# Arginine, Lysine and a Greasy Loop: A Nanobody on Outer Membrane Protein P6

Start with one arginine. It sits on a helix of the target, its positive charge facing the binder, and in the starting model two acidic side chains reach it at once. Close by lies something quite different: a loop and helix faces lined with leucine, valine and phenylalanine. A binder here has to satisfy both.

The target is the bacterial outer membrane protein P6, and the binder is a nanobody. Every complex and every ranking in this talk is a computer model's estimate, not a measurement.

Target sequence: MSERYGPTLAVQPSRPSAYILYFETGGNVLTAESTVALKALRTEIAERPASEVLVIGHTDRVGSVDGNDKLSLKRAELIRGVLIESGVDAGKLETIGRGERDPLVPTADEVDEPRNRRVEINVR

Starting nanobody sequence: QVQLQESGGGLVQAGGSLRLSCAASGSSSRIFEAGWYRQAPGKQREFVAISITELIFLAGSVKGRFTISRDNAKNTVYLQMNSLEPEDTAVYYCNVEVNNQQYWGQGTQVTVSA

Numbering simply runs along each chain as shown, not by an antibody scheme.

## The starting interface

That arginine is the target's Arg42. The binder's Glu33, in CDR1, and Glu97, in CDR3, form salt bridges with it, and Phe32 packs against it and Glu85. Arg30 also pairs with Glu85. CDR2 covers the greasy part: Leu55 sits among Phe23, Leu30, Leu78, Ile79 and Val82, while Phe57 packs on Leu30, Ser34, Thr35 and Leu38. Ile56 pairs backbone to backbone with Asn28 and Leu30. At the edge, framework Lys63 bridges to Glu24.

## CDR1 and CDR2 across the site

The first design is F32M/T53S/I56P. Phe32 packs on Arg42 and Glu85, Thr53 grazes Val82, and Ile56 makes the backbone pairing and packs on Val29. This design ranks far lower, so the parent stays. The model finds no placement it trusts, which leaves no new contacts to read. Proline, lacking a backbone N-H, probably disturbs the pairing at 56, though three swaps arrive together.

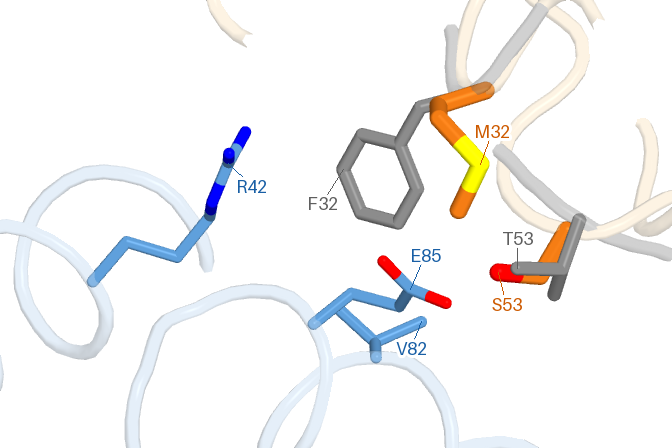
Close-up of F32M and T53S laid onto the earlier design's pose, old side chains gray, new ones orange, and target residues Arg42, Val82 and Glu85 blue. These views use one predicted model apiece and draw its polar contacts as dashes; the description keeps to bonds found in a majority of the models.

Now a single swap, I50T. Ile50 has no lasting contact with the target in the parent. The predicted effect is negative, and the parent holds. Again the pose is uncertain, and with no contact lost at this position, the model offers no explanation.

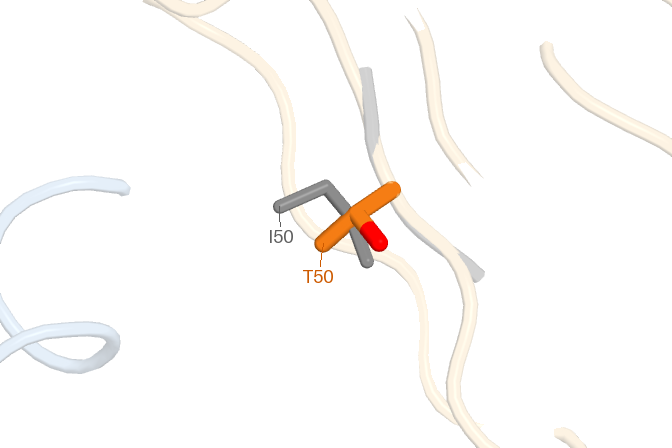
Close-up of I50T, with no target residue close enough to be drawn.

Next comes L55R/F57T/L58R. Leu55 and Phe57 fill the greasy patch, and Leu58 lightly meets Val29, Leu30 and Ala32. The result is a large predicted loss, and the swaps are dropped. No reliable pose emerges. Placing charged arginine where leucine meets oily side chains is a likely part of the trouble, but the trio can't be pulled apart.

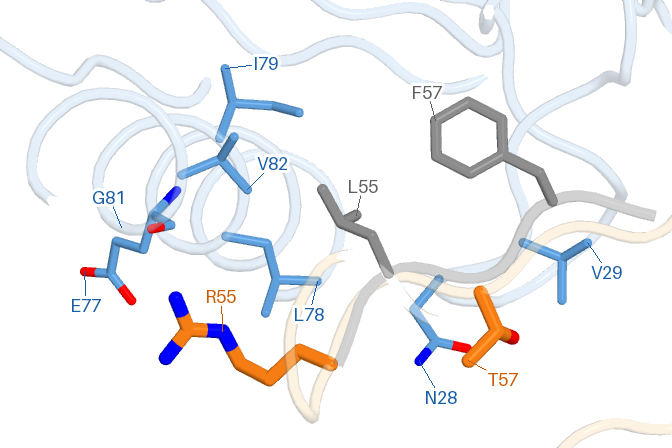
Close-up of L55R and F57T laid onto the earlier design's pose, with target residues Asn28, Val29, Glu77, Leu78, Ile79, Gly81 and Val82.

E54T/L55I/F57W stays closer to the original chemistry. Glu54 hydrogen-bonds to Asn28 through its backbone and packs on Leu78; Leu55 and Phe57 hold the places already described. It ranks far lower, and the parent is unchanged. The model can't settle the complex, so the contacts don't say which swap matters.

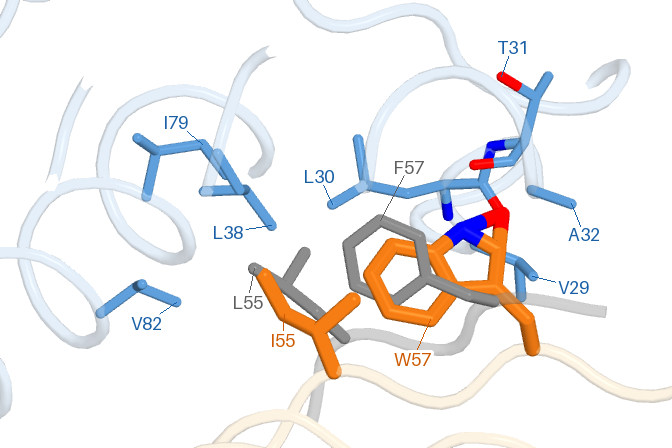
Close-up of F57W and L55I, with target residues Val29, Leu30, Thr31, Ala32, Leu38, Ile79 and Val82.

In E33R/I52L/L58F, the old Glu33 bridges to Arg42, Ile52 packs on Val82, and Leu58 touches its neighbours only lightly. Once more the predicted loss is large, and nothing carries forward. The pose is not dependable. Arg33 would bring a positive charge toward the target's positive Arg42, and that repulsion is a reasonable suspect, alongside two other swaps.

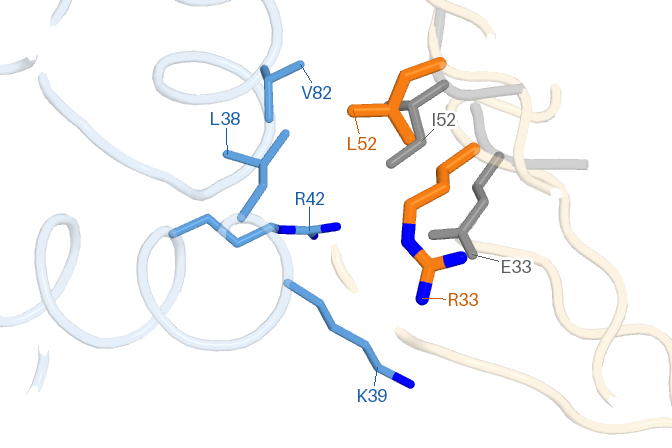
Close-up of I52L and E33R, with target residues Leu38, Lys39, Arg42 and Val82.

## CDR2 against the loop and helix

Here is F57G, alone. Phe57 packs on Leu30, Ser34, Thr35 and Leu38, and glycine has no side chain to replace it. The design ranks far higher and becomes the new parent, with Gly57 carried forward. What remains at 57 is a light touch on Leu30 and Thr35. Elsewhere, Phe32 reaches Val82, Glu33 adds a salt bridge to Lys39, and Ile50 packs on Lys39. There are costs: Arg30 loses Glu85, and Leu55 loses Leu30 and Val82. Removing the bulk probably lets the neighbours resettle.

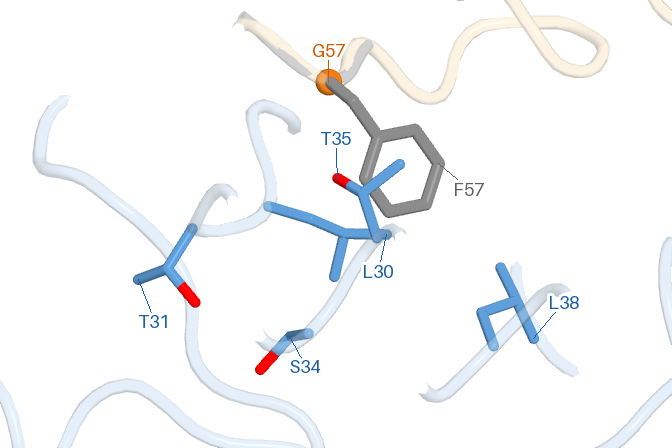
Close-up of F57G, with target residues Leu30, Thr31, Ser34, Thr35 and Leu38.

Turn to E54V, also alone. In this parent, Glu54 has its backbone hydrogen bond to Asn28, a salt bridge to Lys74, and packing on Leu78. The swap ranks far lower, so Glu54 remains. Val54 keeps only the backbone bond. Phe47 now packs on Ala32, Ile52 on Leu38 and Thr53 on Glu85, but Phe32 and Ile52 leave Val82, and Ile50 leaves Lys39. The missing charge pair with Lys74 may contribute.

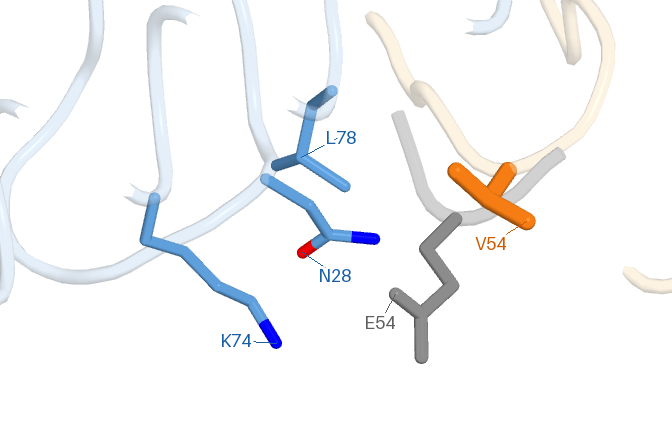
Close-up of E54V, with target residues Asn28, Lys74 and Leu78.

The same swap returns with company in E54V/I56L/L58Y. Glu54 is as before, Ile56 makes its backbone pairing and packs on Val29, and Leu58 brushes Leu30, Ala32 and Thr35. The predicted effect is positive, and all three swaps join the parent. Val54 again keeps just its backbone bond, Leu56 preserves the pairing with Asn28 and Leu30, and Tyr58 packs on Val29. Arg30 regains Glu85, Phe47 gains Ala32, and Ile52 trades Val82 for Leu38; Phe32 loses Val82 and Ile50 loses Lys39. Since E54V alone is harmful in the model, the other two together appear to more than compensate, perhaps through tyrosine's larger surface.

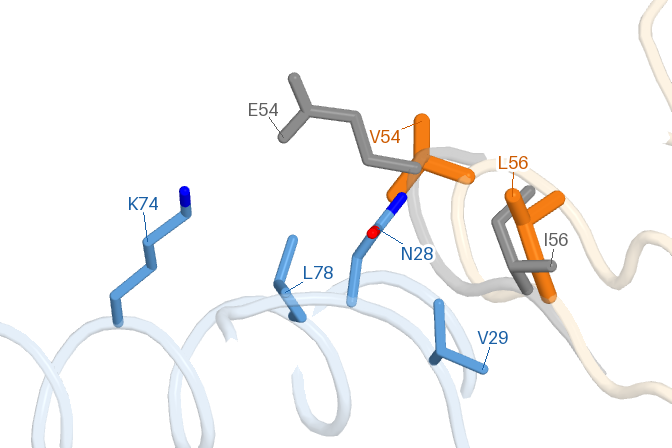
Close-up of I56L and E54V, with target residues Asn28, Val29, Lys74 and Leu78.

L55H is a clean test of the greasy patch. Leu55 now packs on Asn28, Leu30, Leu78 and Val82. The predicted loss is large, and leucine stays. The complex loses its definition in the model. Histidine is more polar than leucine, and probably a poor match for this largely oily surround.

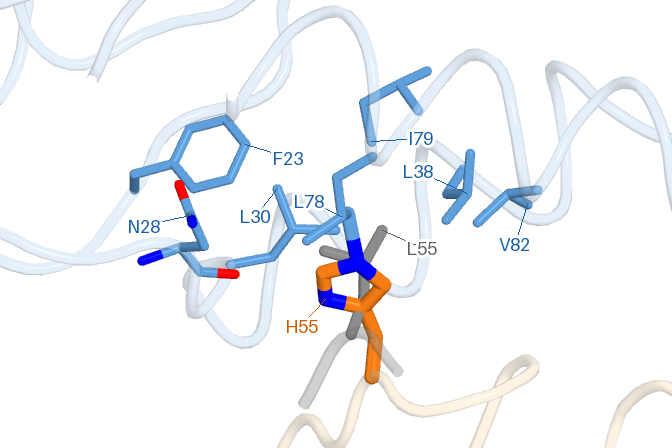
Close-up of L55H, with target residues Phe23, Asn28, Leu30, Leu38, Leu78, Ile79 and Val82.

L56F/Y58E/E97T spreads across two loops. Leu56 holds the backbone pairing, Tyr58 packs on Val29, and Glu97 bridges to Arg42. This one ranks far lower, leaving the parent as it was. No convincing pose comes back. Uncharged threonine can't replace glutamate's charge pairing with Arg42, which may be part of the loss, but no single swap can be blamed.

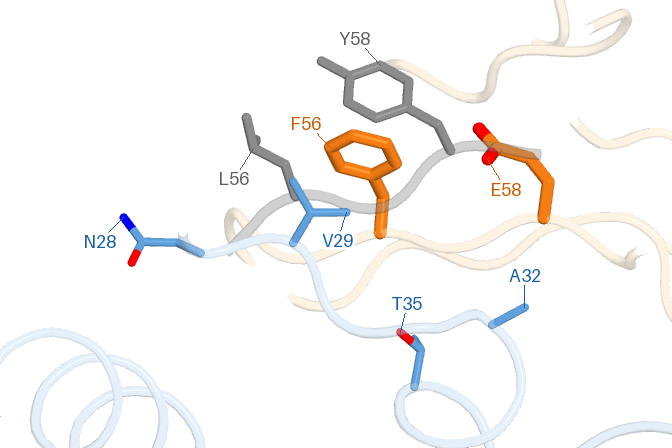
Close-up of L56F and Y58E, with target residues Asn28, Val29, Ala32 and Thr35.

## The Lys39 and Arg42 side

E33Q/I50T/T53G moves toward the charged helix. Glu33 bridges to both Lys39 and Arg42, Ile50 packs on Thr35, and Thr53 skims Val82 and Glu85. A predicted gain follows, and the three swaps are carried forward. Gln33 packs on Lys39 and hydrogen-bonds to Arg42. Thr50 packs on Thr35 and Lys39 and hydrogen-bonds to Lys39, a bond that isoleucine's side chain can't make and a likely help. Gly53 has no lasting contact, while Phe32 regains Val82 and Ile52 packs on Lys39. Notice that I50T alone ranks lower in the original background, so context counts.

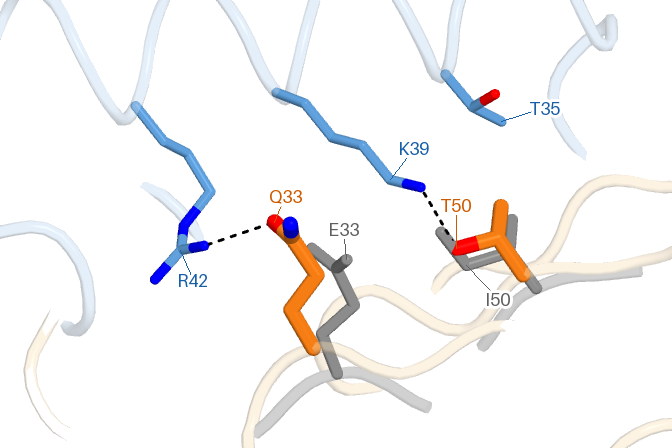
Close-up of E33Q and I50T, with target residues Thr35, Lys39 and Arg42.

In F32V/Q33V/G57V, valine replaces three quite different residues. Phe32 packs on Arg42, Val82 and Glu85; Gln33 works on Lys39 and Arg42; Gly57 only grazes Val29, Leu30 and Thr35. The design ranks lower, and the parent stands. Val32 keeps only Glu85, and Val33 barely meets Arg42. Val57 does pack on Leu30, Ala32 and Thr35, yet Phe47 loses Ala32, and Thr50 loses Thr35 and its bond to Lys39. Valine's smaller size at 32 probably covers less of the helix.

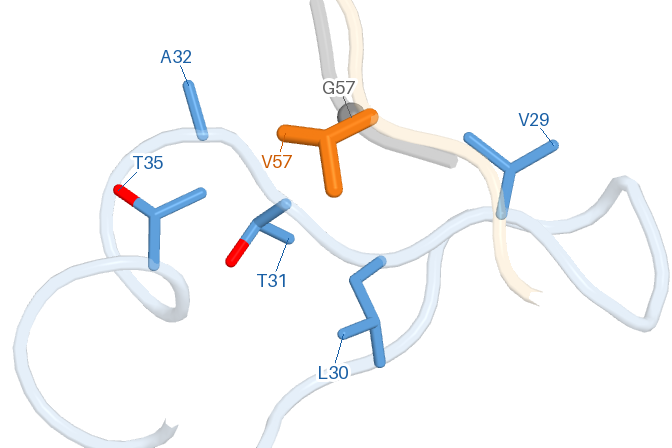
Close-up of G57V, with target residues Val29, Leu30, Thr31, Ala32 and Thr35.

F32Y/V54E/L56I puts two starting residues back. Phe32 packs as just described, Val54 has its backbone bond to Asn28, and Leu56 has its backbone pairing. The predicted effect is negative, so none of it is kept. Tyr32 retains Arg42 and Glu85 but not Val82. Glu54 adds packing on Leu78, and Ile56 keeps the pairing. Tyr37 bonds to Lys39, Phe47 packs on Thr35 and Ile52 on Val82. Against that, Ile52 leaves Thr35, Leu55 leaves Val82, and Thr50 loses its hydrogen bond to Lys39, a polar link that may be missed.

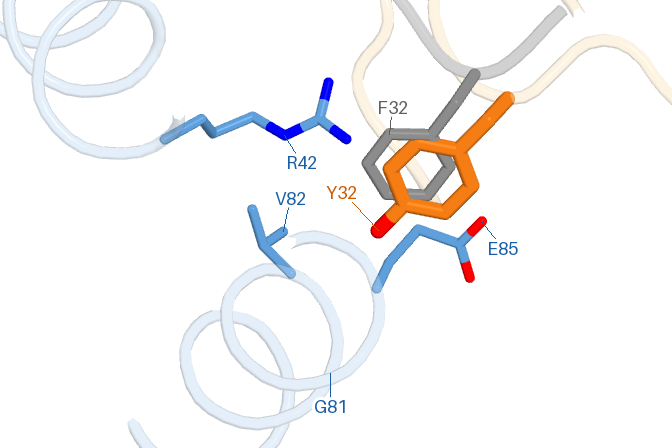
Close-up of F32Y, with target residues Arg42, Gly81, Val82 and Glu85.

Q33W/T50W/G57S brings in two tryptophans. The old Gln33 and Thr50 both engage Lys39, with Gln33 also bonded to Arg42, and Gly57 makes light contact. The design ranks far lower and is set aside. Trp33 still packs on Lys39 but loses the Arg42 bond. Trp50 packs on Leu30, Thr35 and Leu38 and bonds to Thr35, and Ser57 bonds to Leu30's backbone. Ile52 gains Val82 and Leu56 gains Val29, but Arg30 loses Glu85, Phe32 loses Val82, and Ile52 loses Thr35. The tryptophans' bulk probably disturbs the neighbours.

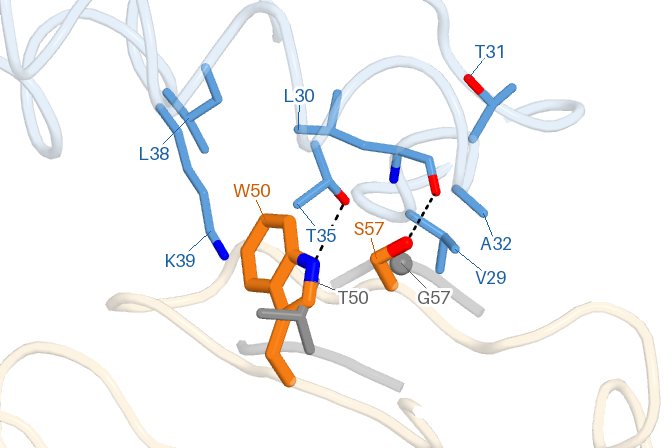
Close-up of T50W and G57S, with target residues Val29, Leu30, Thr31, Ala32, Thr35, Leu38 and Lys39.

R30K keeps the positive charge. Arg30 forms a salt bridge with Glu85. The ranking is essentially level, and arginine stays. Lys30 makes no lasting contact, so this salt bridge seems to contribute little in the model.

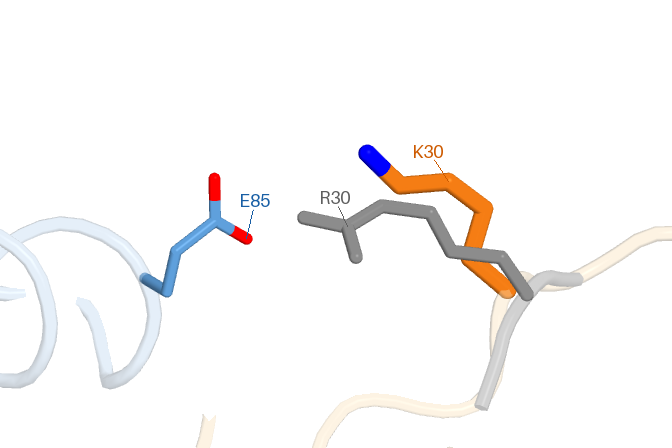
Close-up of R30K, with target residue Glu85.

Q33E/G57F/Q101V restores two more starting residues. Gln33 packs on Lys39 and bonds to Arg42, Gly57 touches lightly, and Gln101 has no steady contact. It ranks lower, and the parent remains. Glu33 bridges to Lys39 and Arg42, Phe57 packs on Leu30, Ser34, Thr35 and Leu38, and Val101 still touches nothing consistently. Leu55 gains Ile79, and Leu56 gains Asn28 and Val29. But Thr50 loses Thr35 and Lys39 altogether, possibly because of phenylalanine's bulk at 57.

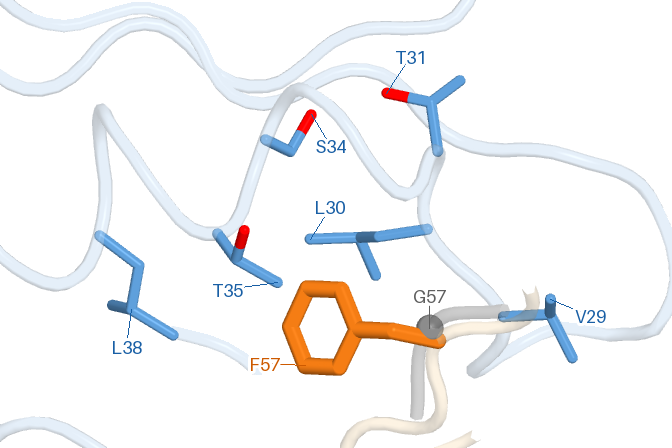
Close-up of G57F, with target residues Val29, Leu30, Thr31, Ser34, Thr35 and Leu38.

Q33S tests position 33 by itself. Gln33 has its packing on Lys39 and its bond to Arg42. There is no real predicted change, and glutamine is kept. Ser33 only brushes Lys39; Ile52 picks up Val82, and Thr50 no longer packs on Lys39. A small polar residue seems to be tolerated here.

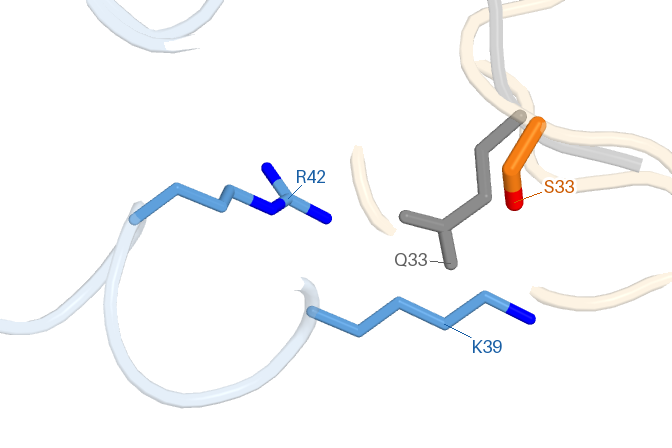
Close-up of Q33S, with target residues Lys39 and Arg42.

F32Y/Q33E/T50I revisits three familiar positions. Phe32 packs on Arg42, Val82 and Glu85, Gln33 serves Lys39 and Arg42, and Thr50 packs on Thr35 and Lys39 with its bond to Lys39. The design ranks lower, and the parent stands. Tyr32 keeps all its neighbours, Glu33 packs on Lys39 and bridges to it and Arg42, and Ile50 keeps the packing. Ile52, however, leaves Thr35 and Lys39. Isoleucine can't keep the side-chain hydrogen bond at 50, which may matter here.

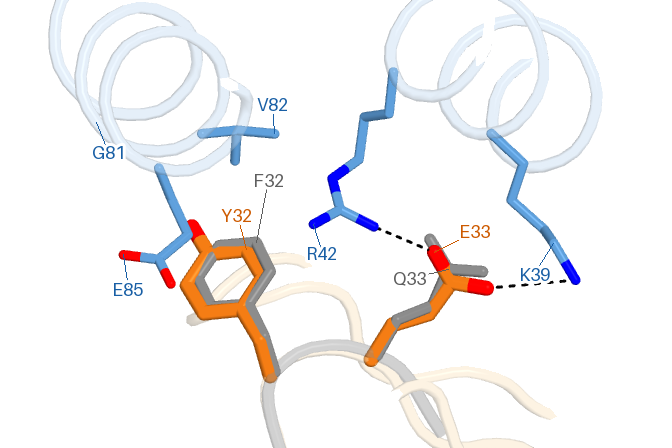
Close-up of F32Y and Q33E, with target residues Lys39, Arg42, Gly81, Val82 and Glu85.

## The whole interface

The best design overall is therefore the one carrying E33Q/I50T/T53G/E54V/I56L/F57G/L58Y, and it ranks far higher than the start, with a confident predicted interface.

Final nanobody sequence: QVQLQESGGGLVQAGGSLRLSCAASGSSSRIFQAGWYRQAPGKQREFVATSIGVLLGYAGSVKGRFTISRDNAKNTVYLQMNSLEPEDTAVYYCNVEVNNQQYWGQGTQVTVSA

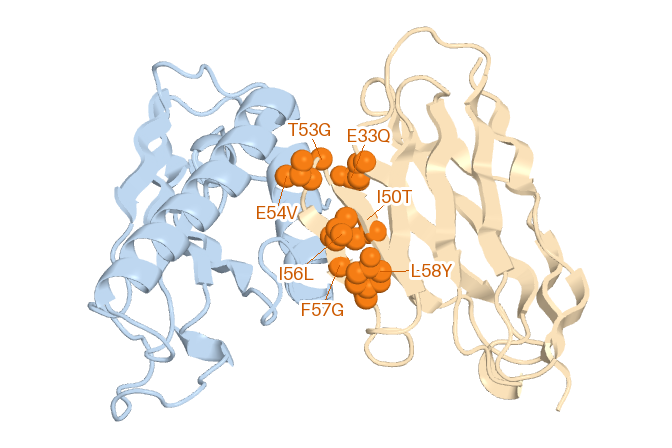
The whole final complex, target pale blue and binder pale orange, with the side chains that differ from the start as orange spheres.

## What this target wants

The predictions favor leucine at 55, set among Asn28, Leu30, Leu78 and Val82. Histidine alone costs a great deal there, and arginine and isoleucine each appear in designs that fail badly. Beside it, 57 favors glycine: removing phenylalanine is the clearest single gain. Valine, serine and phenylalanine all sit in lower-ranked designs afterwards, though always with other swaps.

Position 56 works through its backbone, pairing with Asn28 and Leu30. Leucine is the current choice, and proline is a sensible thing to avoid. Tyrosine at 58 arrives with a gain, while arginine, glutamate and phenylalanine there belong to designs that fall far behind. Valine at 54 needs care: harmful alone, it is acceptable in the right company.

On the charged helix, phenylalanine at 32 is favored over methionine, valine and tyrosine, although none is tested alone. Position 33 accepts glutamine or serine about equally; arginine, facing Arg42, is best avoided. Threonine at 50 suits Lys39 in the final background, but not in the original. Glutamate at 97 is worth keeping for Arg42, while 30 tolerates lysine.

The broader lesson is that extra contacts don't guarantee a better ranking. A bulky residue can gain its own packing while its neighbours lose theirs. Whether any of these nanobodies truly binds remains a question for experiment.